How do you grip a protein surface that mixes positive charge with exposed grease? The site here, on a Ner winged helix-turn-helix DNA-binding domain-containing protein from Alphaproteobacteria, sets arginines beside aromatic rings and small hydrophobic patches. A binder has to cover the nonpolar parts without leaving charges stranded.

The target sequence: MHMGMNSQKTLPTEPHERAVWVLGQLRLRGESYASISRKAGKSRFAARQAMYQPSAELERALADALEMPVHQLFPERFDGKGRRIHQERGAAA

The starting design, a 93-residue minibinder: ELKYYQIIVHINEEEENYETEIEDFEDIREELEEDGEGEFVEYDGEGLIFLVEMDDDDFLELLELLKLINDDVEVEQLSEKEFKRLIKEYLNE

In silico complex, binder last:
Amino acid sequence: MHMGMNSQKTLPTEPHERAVWVLGQLRLRGESYASISRKAGKSRFAARQAMYQPSAELERALADALEMPVHQLFPERFDGKGRRIHQERGAAA
Amino acid sequence: ELKYYQIIVHINEEEENYETEIEDFEDIREELEEDGEGEFVEYDGEGLIFLVEMDDDDFLELLELLKLINDDVEVEQLSEKEFKRLIKEYLNE
Repeated sequence: MHMGMNSQKTLPTEPHERAVWVLGQLRLRGESYASISRKAGKSRFAARQAMYQPSAELERALADALEMPVHQLFPERFDGKGRRIHQERGAAA
Repeated sequence: ELKYYQIIVHINEEEENYETEIEDFEDIREELEEDGEGEFVEYDGEGLIFLVEMDDDDFLELLELLKLINDDVEVEQLSEKEFKRLIKEYLNE
């Protein structure tokens, strides 16, 4: 009934803590990282890897499963205007 | 073709987040067990141990995931006999 009652202020910002929290939320909904990957048509570990390396498609799939905005789940991956920050852009390739 | 691997992740107890890292790894172990592709992981005071039966593609992807969490990993390929012996030993059966 309540939105994010187990969160501190928002969501955990530490990557390991967030990954643990997200799995708990997925399990409450009968899902897992593997099931989210499978539904997205991706390899088995893709959704869990997205908790550590940006992946627009898997981030959206995870956020949709948790019924929250993607920028709320991964705030550090978006700028102040709500646009995704591209890490490959920093490599200047 | 399926192969048998032992992966040992060495936990750095000097890190403030080491307990959260352990919890993150334990969640990965539980997902592997639910899928029937891996068996227990036990903290022995020196590290977390993953015993997995996987093809090379899945193994390399799992290894890449574990290294994103903690880069201090050791890998050993096991014979089927050694793998089954260790599994029985850890399950106390």

Every structure and outcome here is computed, with changes in binding judged by how a structure prediction model rates each variant's interface.

The binder meets the site mainly with two helices. The first runs past the target's His16, Val20 and Leu23 and offers carboxylates to its Arg27, Arg44 and Arg48. The second lies against the target's Phe45, Gln49 and Tyr52. Substitutions always refer to the binder, and each mutant is built on and compared with the baseline, the best design so far.

The first mutant, I28A/L65K, is far less likely to bind, by the model. The binder's Ile28 rests against the target's Arg48, while its Leu65 touches target Phe45, Arg48, Gln49 and Tyr52. Shrinking one and putting a positive charge on the other, next to an arginine, plausibly spoils this patch, and the model finds no reliable placement.

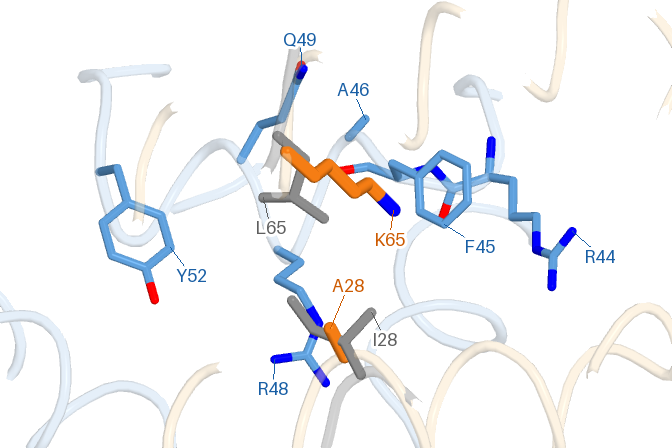
I28A/L65K laid onto the earlier pose near target Phe45, Arg48 and Tyr52, with old side chains gray, new ones orange and target residues blue. Only one of the repeated predictions is pictured each time, with dashes for its possible hydrogen bonds; the text follows the consensus of the predictions, so the two can differ.

E31Q/L65D is also predicted to be very harmful, leaving the pose uncertain. The binder's Glu31 gives up the charge behind its salt bridge to target Arg48. With aspartate apparently no better than lysine at 65, the trouble may be the loss of a hydrophobic side chain, whichever charge replaces it.

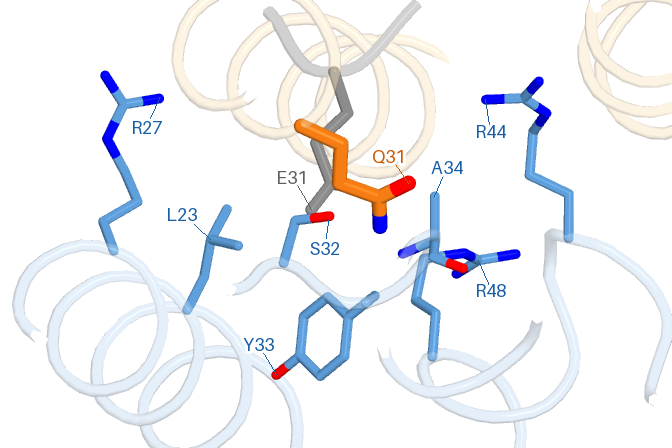
E31Q beside target Leu23, Tyr33 and Arg48.

With T20Y/G47I, the modelled interaction gets stronger. The binder's Tyr20 keeps threonine's contacts with target His16 and Glu17 and extends to Val20, so the ring may help by covering more surface. Ile47, on a binder strand, has no lasting target contact, though it could act through the fold. The binder's Asp27 also gains salt bridges to target Arg27 and Arg48, while its Glu31 leaves target Tyr33. This becomes the baseline.

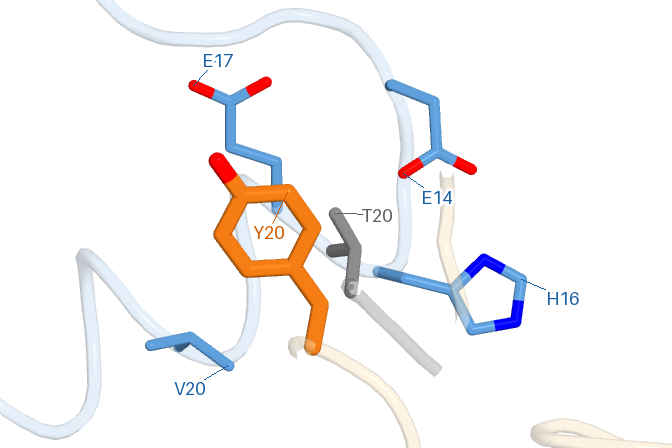
T20Y with target His16, Glu17 and Val20.

E21S/E31Q/L32Y is far inferior by the score, with no dependable pose. The binder's Glu21 had leaned on target His16, but its Glu31 and Leu32 only graze the region around target Arg44 and Phe45 in this baseline. Tyrosine might crowd that region, although such light contacts do not explain the size of the loss.

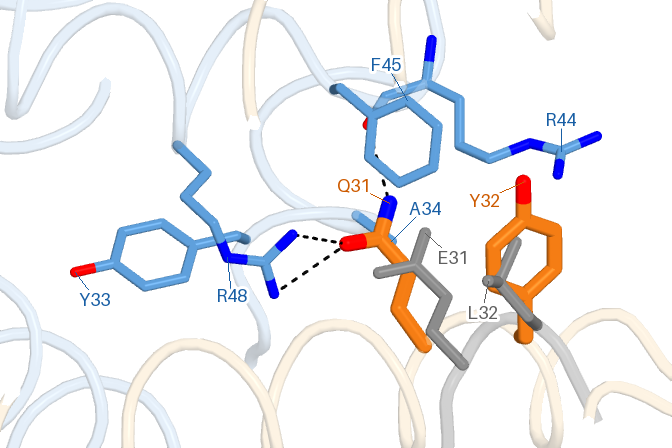
E31Q/L32Y near target Arg44, Phe45 and Arg48.

The modelled interaction gets much weaker with Y20V/D24W, and the binder cannot be placed with confidence. Valine lacks the reach of the binder's Tyr20. Tryptophan replaces Asp24, which pairs with target Arg48 and hydrogen-bonds to target Tyr52, and may be too bulky for that polar spot.

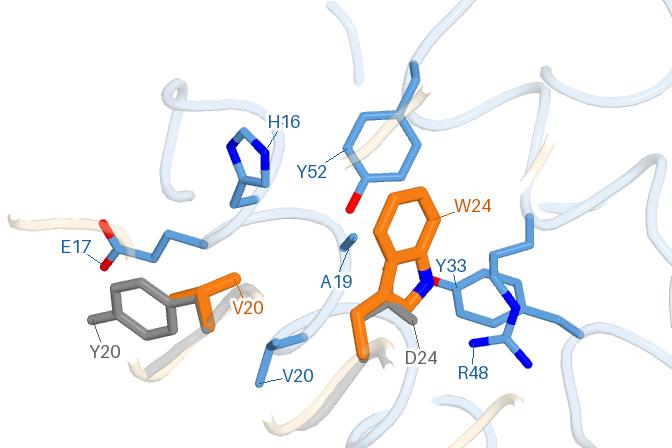
Y20V/D24W laid onto the earlier pose near target His16, Val20, Arg48 and Tyr52.

D24N/D58E/E76R is more likely to bind, by the model, and takes over as the baseline. The binder's Asn24 loses the salt bridge, keeps the hydrogen bond to target Tyr52 and adds one to the backbone of target His16. An amide can donate hydrogen bonds, which a carboxylate cannot. Meanwhile the longer Glu58 reaches target Arg44 for a salt bridge, and Arg76 stays off the interface. Either new interaction could account for the gain.

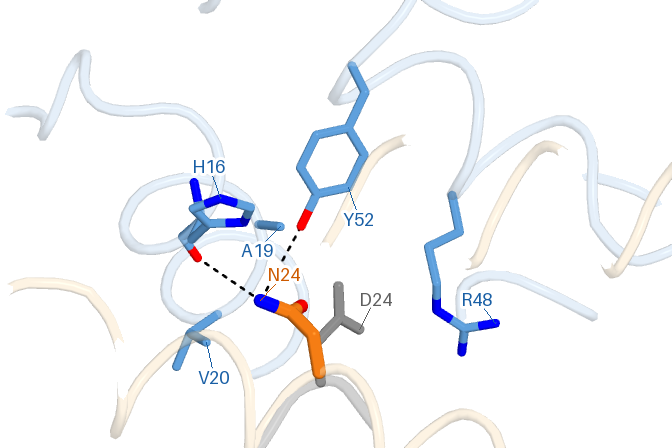
D24N among target His16, Arg48 and Tyr52.

L62R/E64N proves much inferior by the score and yields no trustworthy pose. The binder's Leu62 had packed against target Phe45, and its Glu64 had hydrogen-bonded to target Gln49. Arginine at 62 swaps a compact hydrophobe for a positive charge near the target's own arginines, a likely mismatch.

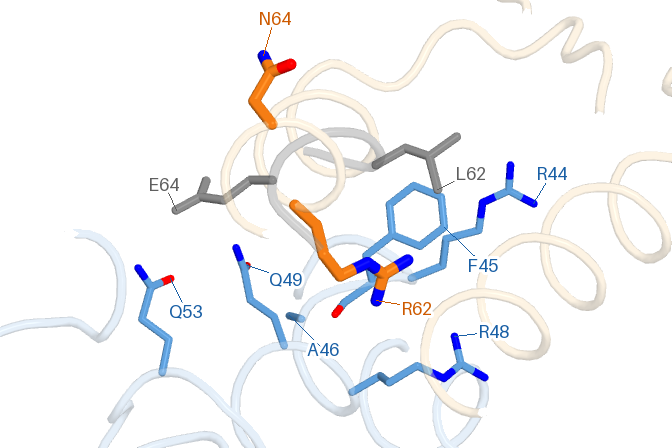
L62R/E64N laid onto the earlier pose near target Arg44, Phe45 and Gln49.

E30Q/D35M is predicted to be harmless but no help, so the baseline stays. The binder loses its salt bridges from Glu30 to target Arg27 and from Asp35 to target Arg44, and the replacements merely brush those arginines. Water competes well for exposed charges, which may make such pairs cheap to lose.

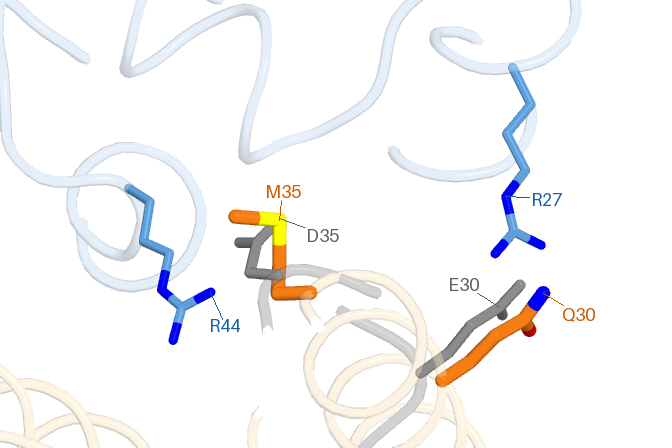
E30Q/D35M with target Arg27 and Arg44.

The modelled interaction holds about steady with E58Q/L68S, which is not kept. The binder's Gln58 drops the salt bridge to target Arg44. Its Ser68 still touches target Tyr52 and trades leucine's contact with target Gln53 for a hydrogen bond to Gln49. That the bridge can go hints that Asn24 mattered more in the earlier gain.

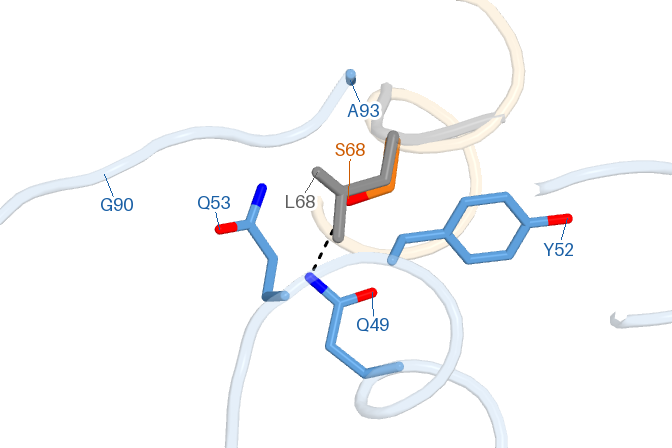
L68S beside target Gln49, Tyr52 and Gln53.

D27F/I28D/E64D is much less likely to bind, by the model. The binder's Phe27 still meets target Leu23 but forfeits aspartate's salt bridges to target Arg27 and Arg48, and the shorter Asp64 loses the hydrogen bond to target Gln49. Asp28 does pair with target Arg48, yet that may be a poor exchange for isoleucine's nonpolar packing.

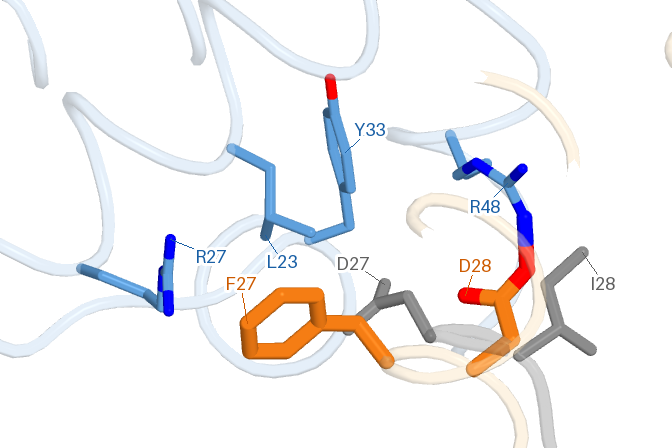
D27F/I28D near target Leu23, Arg27 and Arg48.

L62F/I69K is predicted to do serious harm, and no clear pose emerges. Lysine puts a charge where the binder's Ile69 nestles against target His16 and Tyr52. Phenylalanine keeps position 62 hydrophobic but may not fit against target Phe45 as leucine does. Either could be responsible.

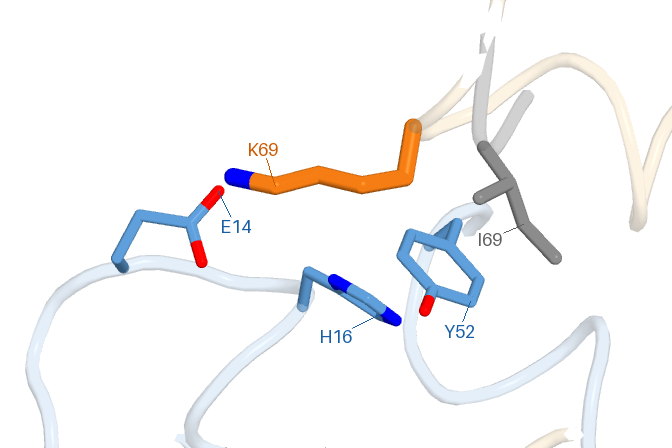
I69K with target Glu14, His16 and Tyr52.

N17Y/L48V is superior by the score and is carried forward. In a binder loop, Tyr17 lies against target Glu14, giving up asparagine's hydrogen bond to it and a contact with target His16. The binder's Val48 makes no steady target contact. Elsewhere, its Glu31 and Glu61 gain backbone hydrogen bonds with target Arg44 and Gln49, while its Asp27 loses its salt bridges. The contacts offer no simple explanation.

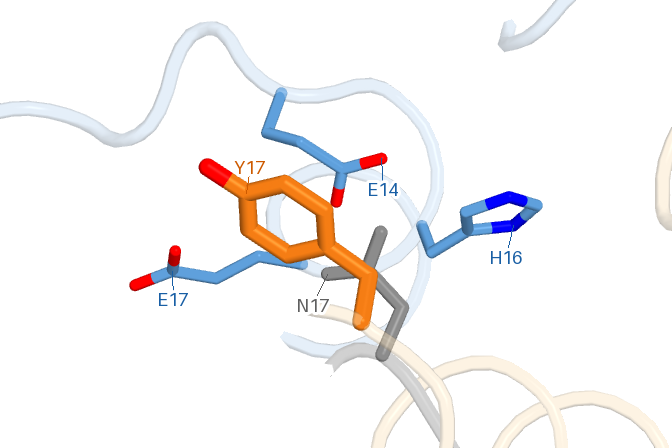
N17Y near target Glu14, His16 and Glu17.

D35N/E58L/L62N makes the modelled interaction far weaker, with no settled placement. The binder's Asp35 and Glu58 both lose the charge that pairs with target Arg44, and a polar group replaces Leu62 against target Phe45. Each of those bridges was dispensable in an earlier mutant, so suspicion falls on position 62, or on removing them together.

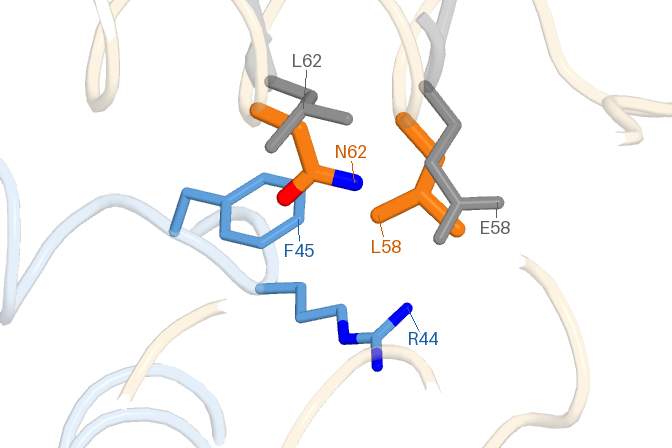
E58L/L62N laid onto the earlier pose beside target Arg44 and Phe45.

E23D/L68F is inferior by the score, though less dramatically. The binder's Asp23 still touches target Val20, and its Phe68 meets target Gln49, Tyr52 and Gln53 just as leucine did. However, its Glu61 and Leu65 lose contact with target Gln49, suggesting that the larger ring may nudge the second helix.

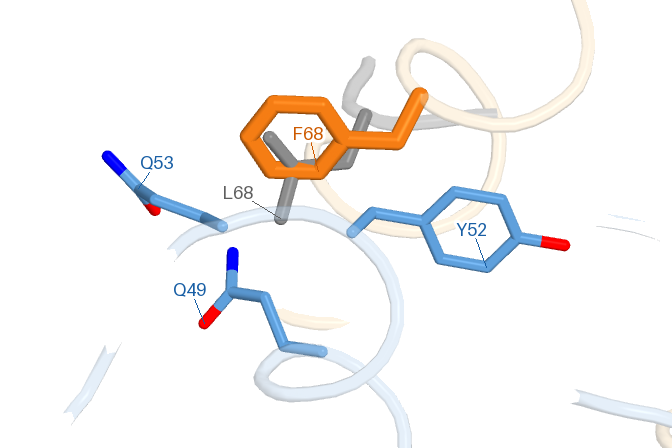
L68F against target Gln49, Tyr52 and Gln53.

By the model, N24F/I69Q is far less likely to bind, and its pose is unresolved. Phenylalanine cannot make the hydrogen bonds from the binder's Asn24 to target His16 and Tyr52. Glutamine at 69 brings a polar group to where isoleucine packs on those same residues, so the pair likely disrupts this corner from both sides.

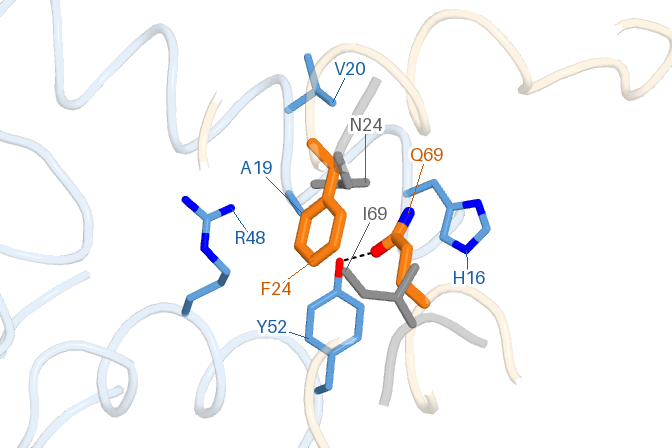
N24F/I69Q near target His16, Arg48 and Tyr52.

E23Q/E61Q is predicted to be helpful and becomes the baseline. The binder's Gln23 stays on target Val20. Its Gln61 retains the hydrogen bond to target Ser43 and the backbone bond with Gln49, while its Leu32 regains contact with target Phe45. Neither glutamate had a salt bridge, so neutral amides may do similar work at a lower cost of shedding water.

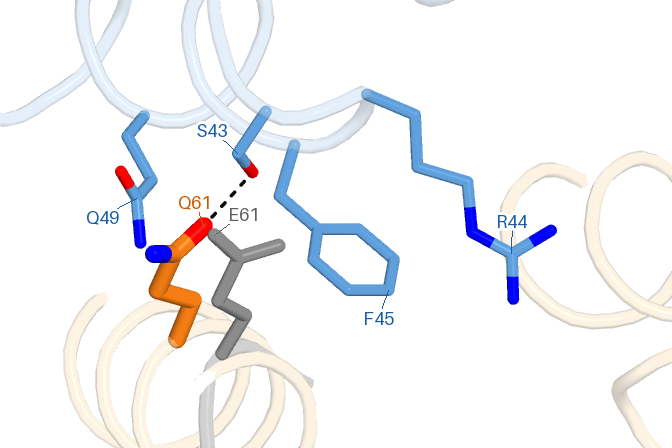
E61Q with target Ser43, Phe45 and Gln49.

I28D/E30Y/E58W leaves the modelled interaction much weaker. The binder's Tyr30 and Trp58 abandon salt bridges to target Arg27 and Arg44 and gain little contact. Asp28 again pairs with target Arg48, but the binder's Glu31 loses its own bridge to it. A second large loss with aspartate at 28 suggests that this position prefers a hydrophobe.

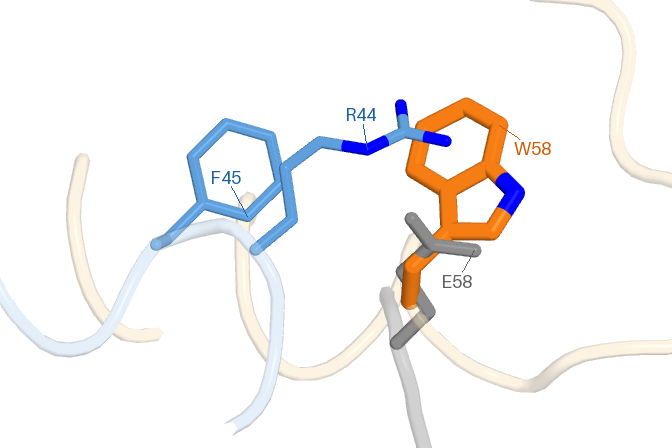
E58W beside target Arg44 and Phe45.

E64N/K88E is about level by the score and is set aside. The binder's Glu64 only skims target Gln49 and Gln53 here, and neither Asn64 nor either residue at 88 holds a target contact. This tolerance makes L62R the likelier culprit in L62R/E64N.

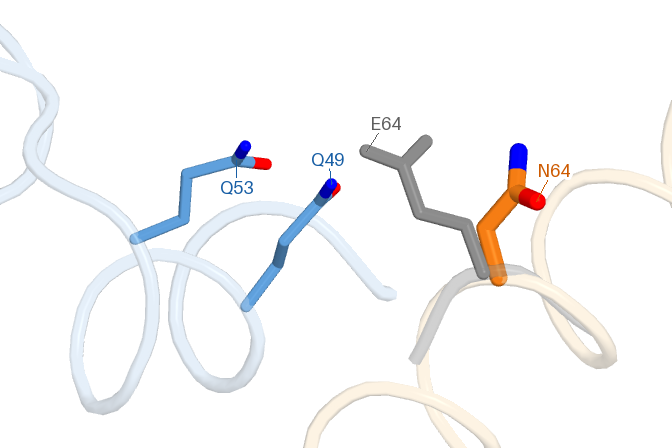
E64N near target Gln49 and Gln53.

With E21I/E26R, the modelled interaction gets stronger, and both substitutions are kept. The binder's Ile21 sits against target His16 as glutamate did, perhaps offering the ring a better nonpolar surface. Position 26 has no steady target contact before or after, and the unchanged contacts leave the cause open.

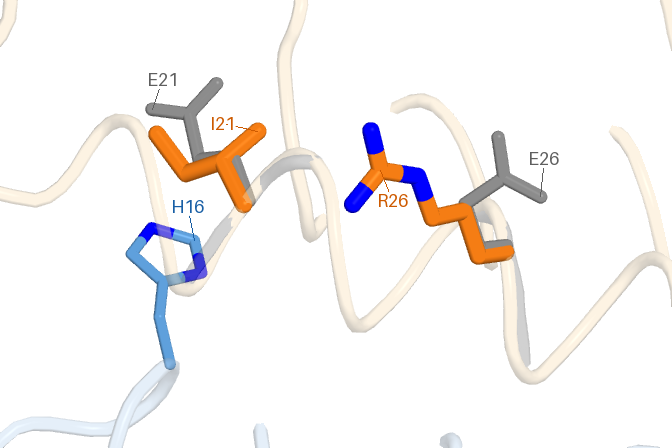
E21I/E26R with target His16.

That mutant is the best overall, far superior to the start by the score and with a confidently predicted interface. It carries N17Y/T20Y/E21I/E23Q/D24N/E26R/G47I/L48V/D58E/E61Q/E76R.

The final sequence: ELKYYQIIVHINEEEEYYEYIIQNFRDIREELEEDGEGEFVEYDGEIVIFLVEMDDDEFLQLLELLKLINDDVEVRQLSEKEFKRLIKEYLNE

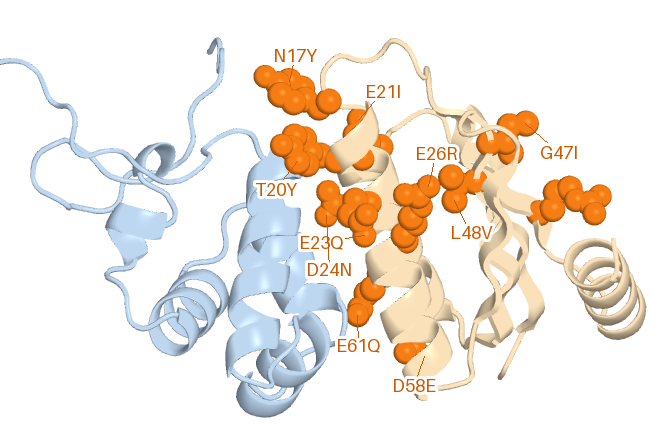
The final complex, with the target pale blue, the binder pale orange and side chains that differ from the start as orange spheres.

What does this target want? Since every substitution came with others, the lessons are inferences, but the predictions favor an aliphatic center: binder Ile28 against target Arg48, Leu62 and Leu65 on target Phe45, and Ile69 between target His16 and Tyr52. Around the target's Glu14, His16 and Val20, they favor broad packing from binder Tyr17, Tyr20 and Ile21. Neutral amides suit binder positions 23, 24 and 61, with Asn24 hydrogen-bonding to the target's His16 backbone and Tyr52.

Binder carboxylates at 30, 35 and 58 complement the target's Arg27 and Arg44, though some can be spared, while Glu31, paired with target Arg48, looks safer left alone. The changes to avoid, by these predictions, are charged or polar side chains at the binder's 28, 62, 65 and 69, and bulky rings at its 24, 62 and possibly 68.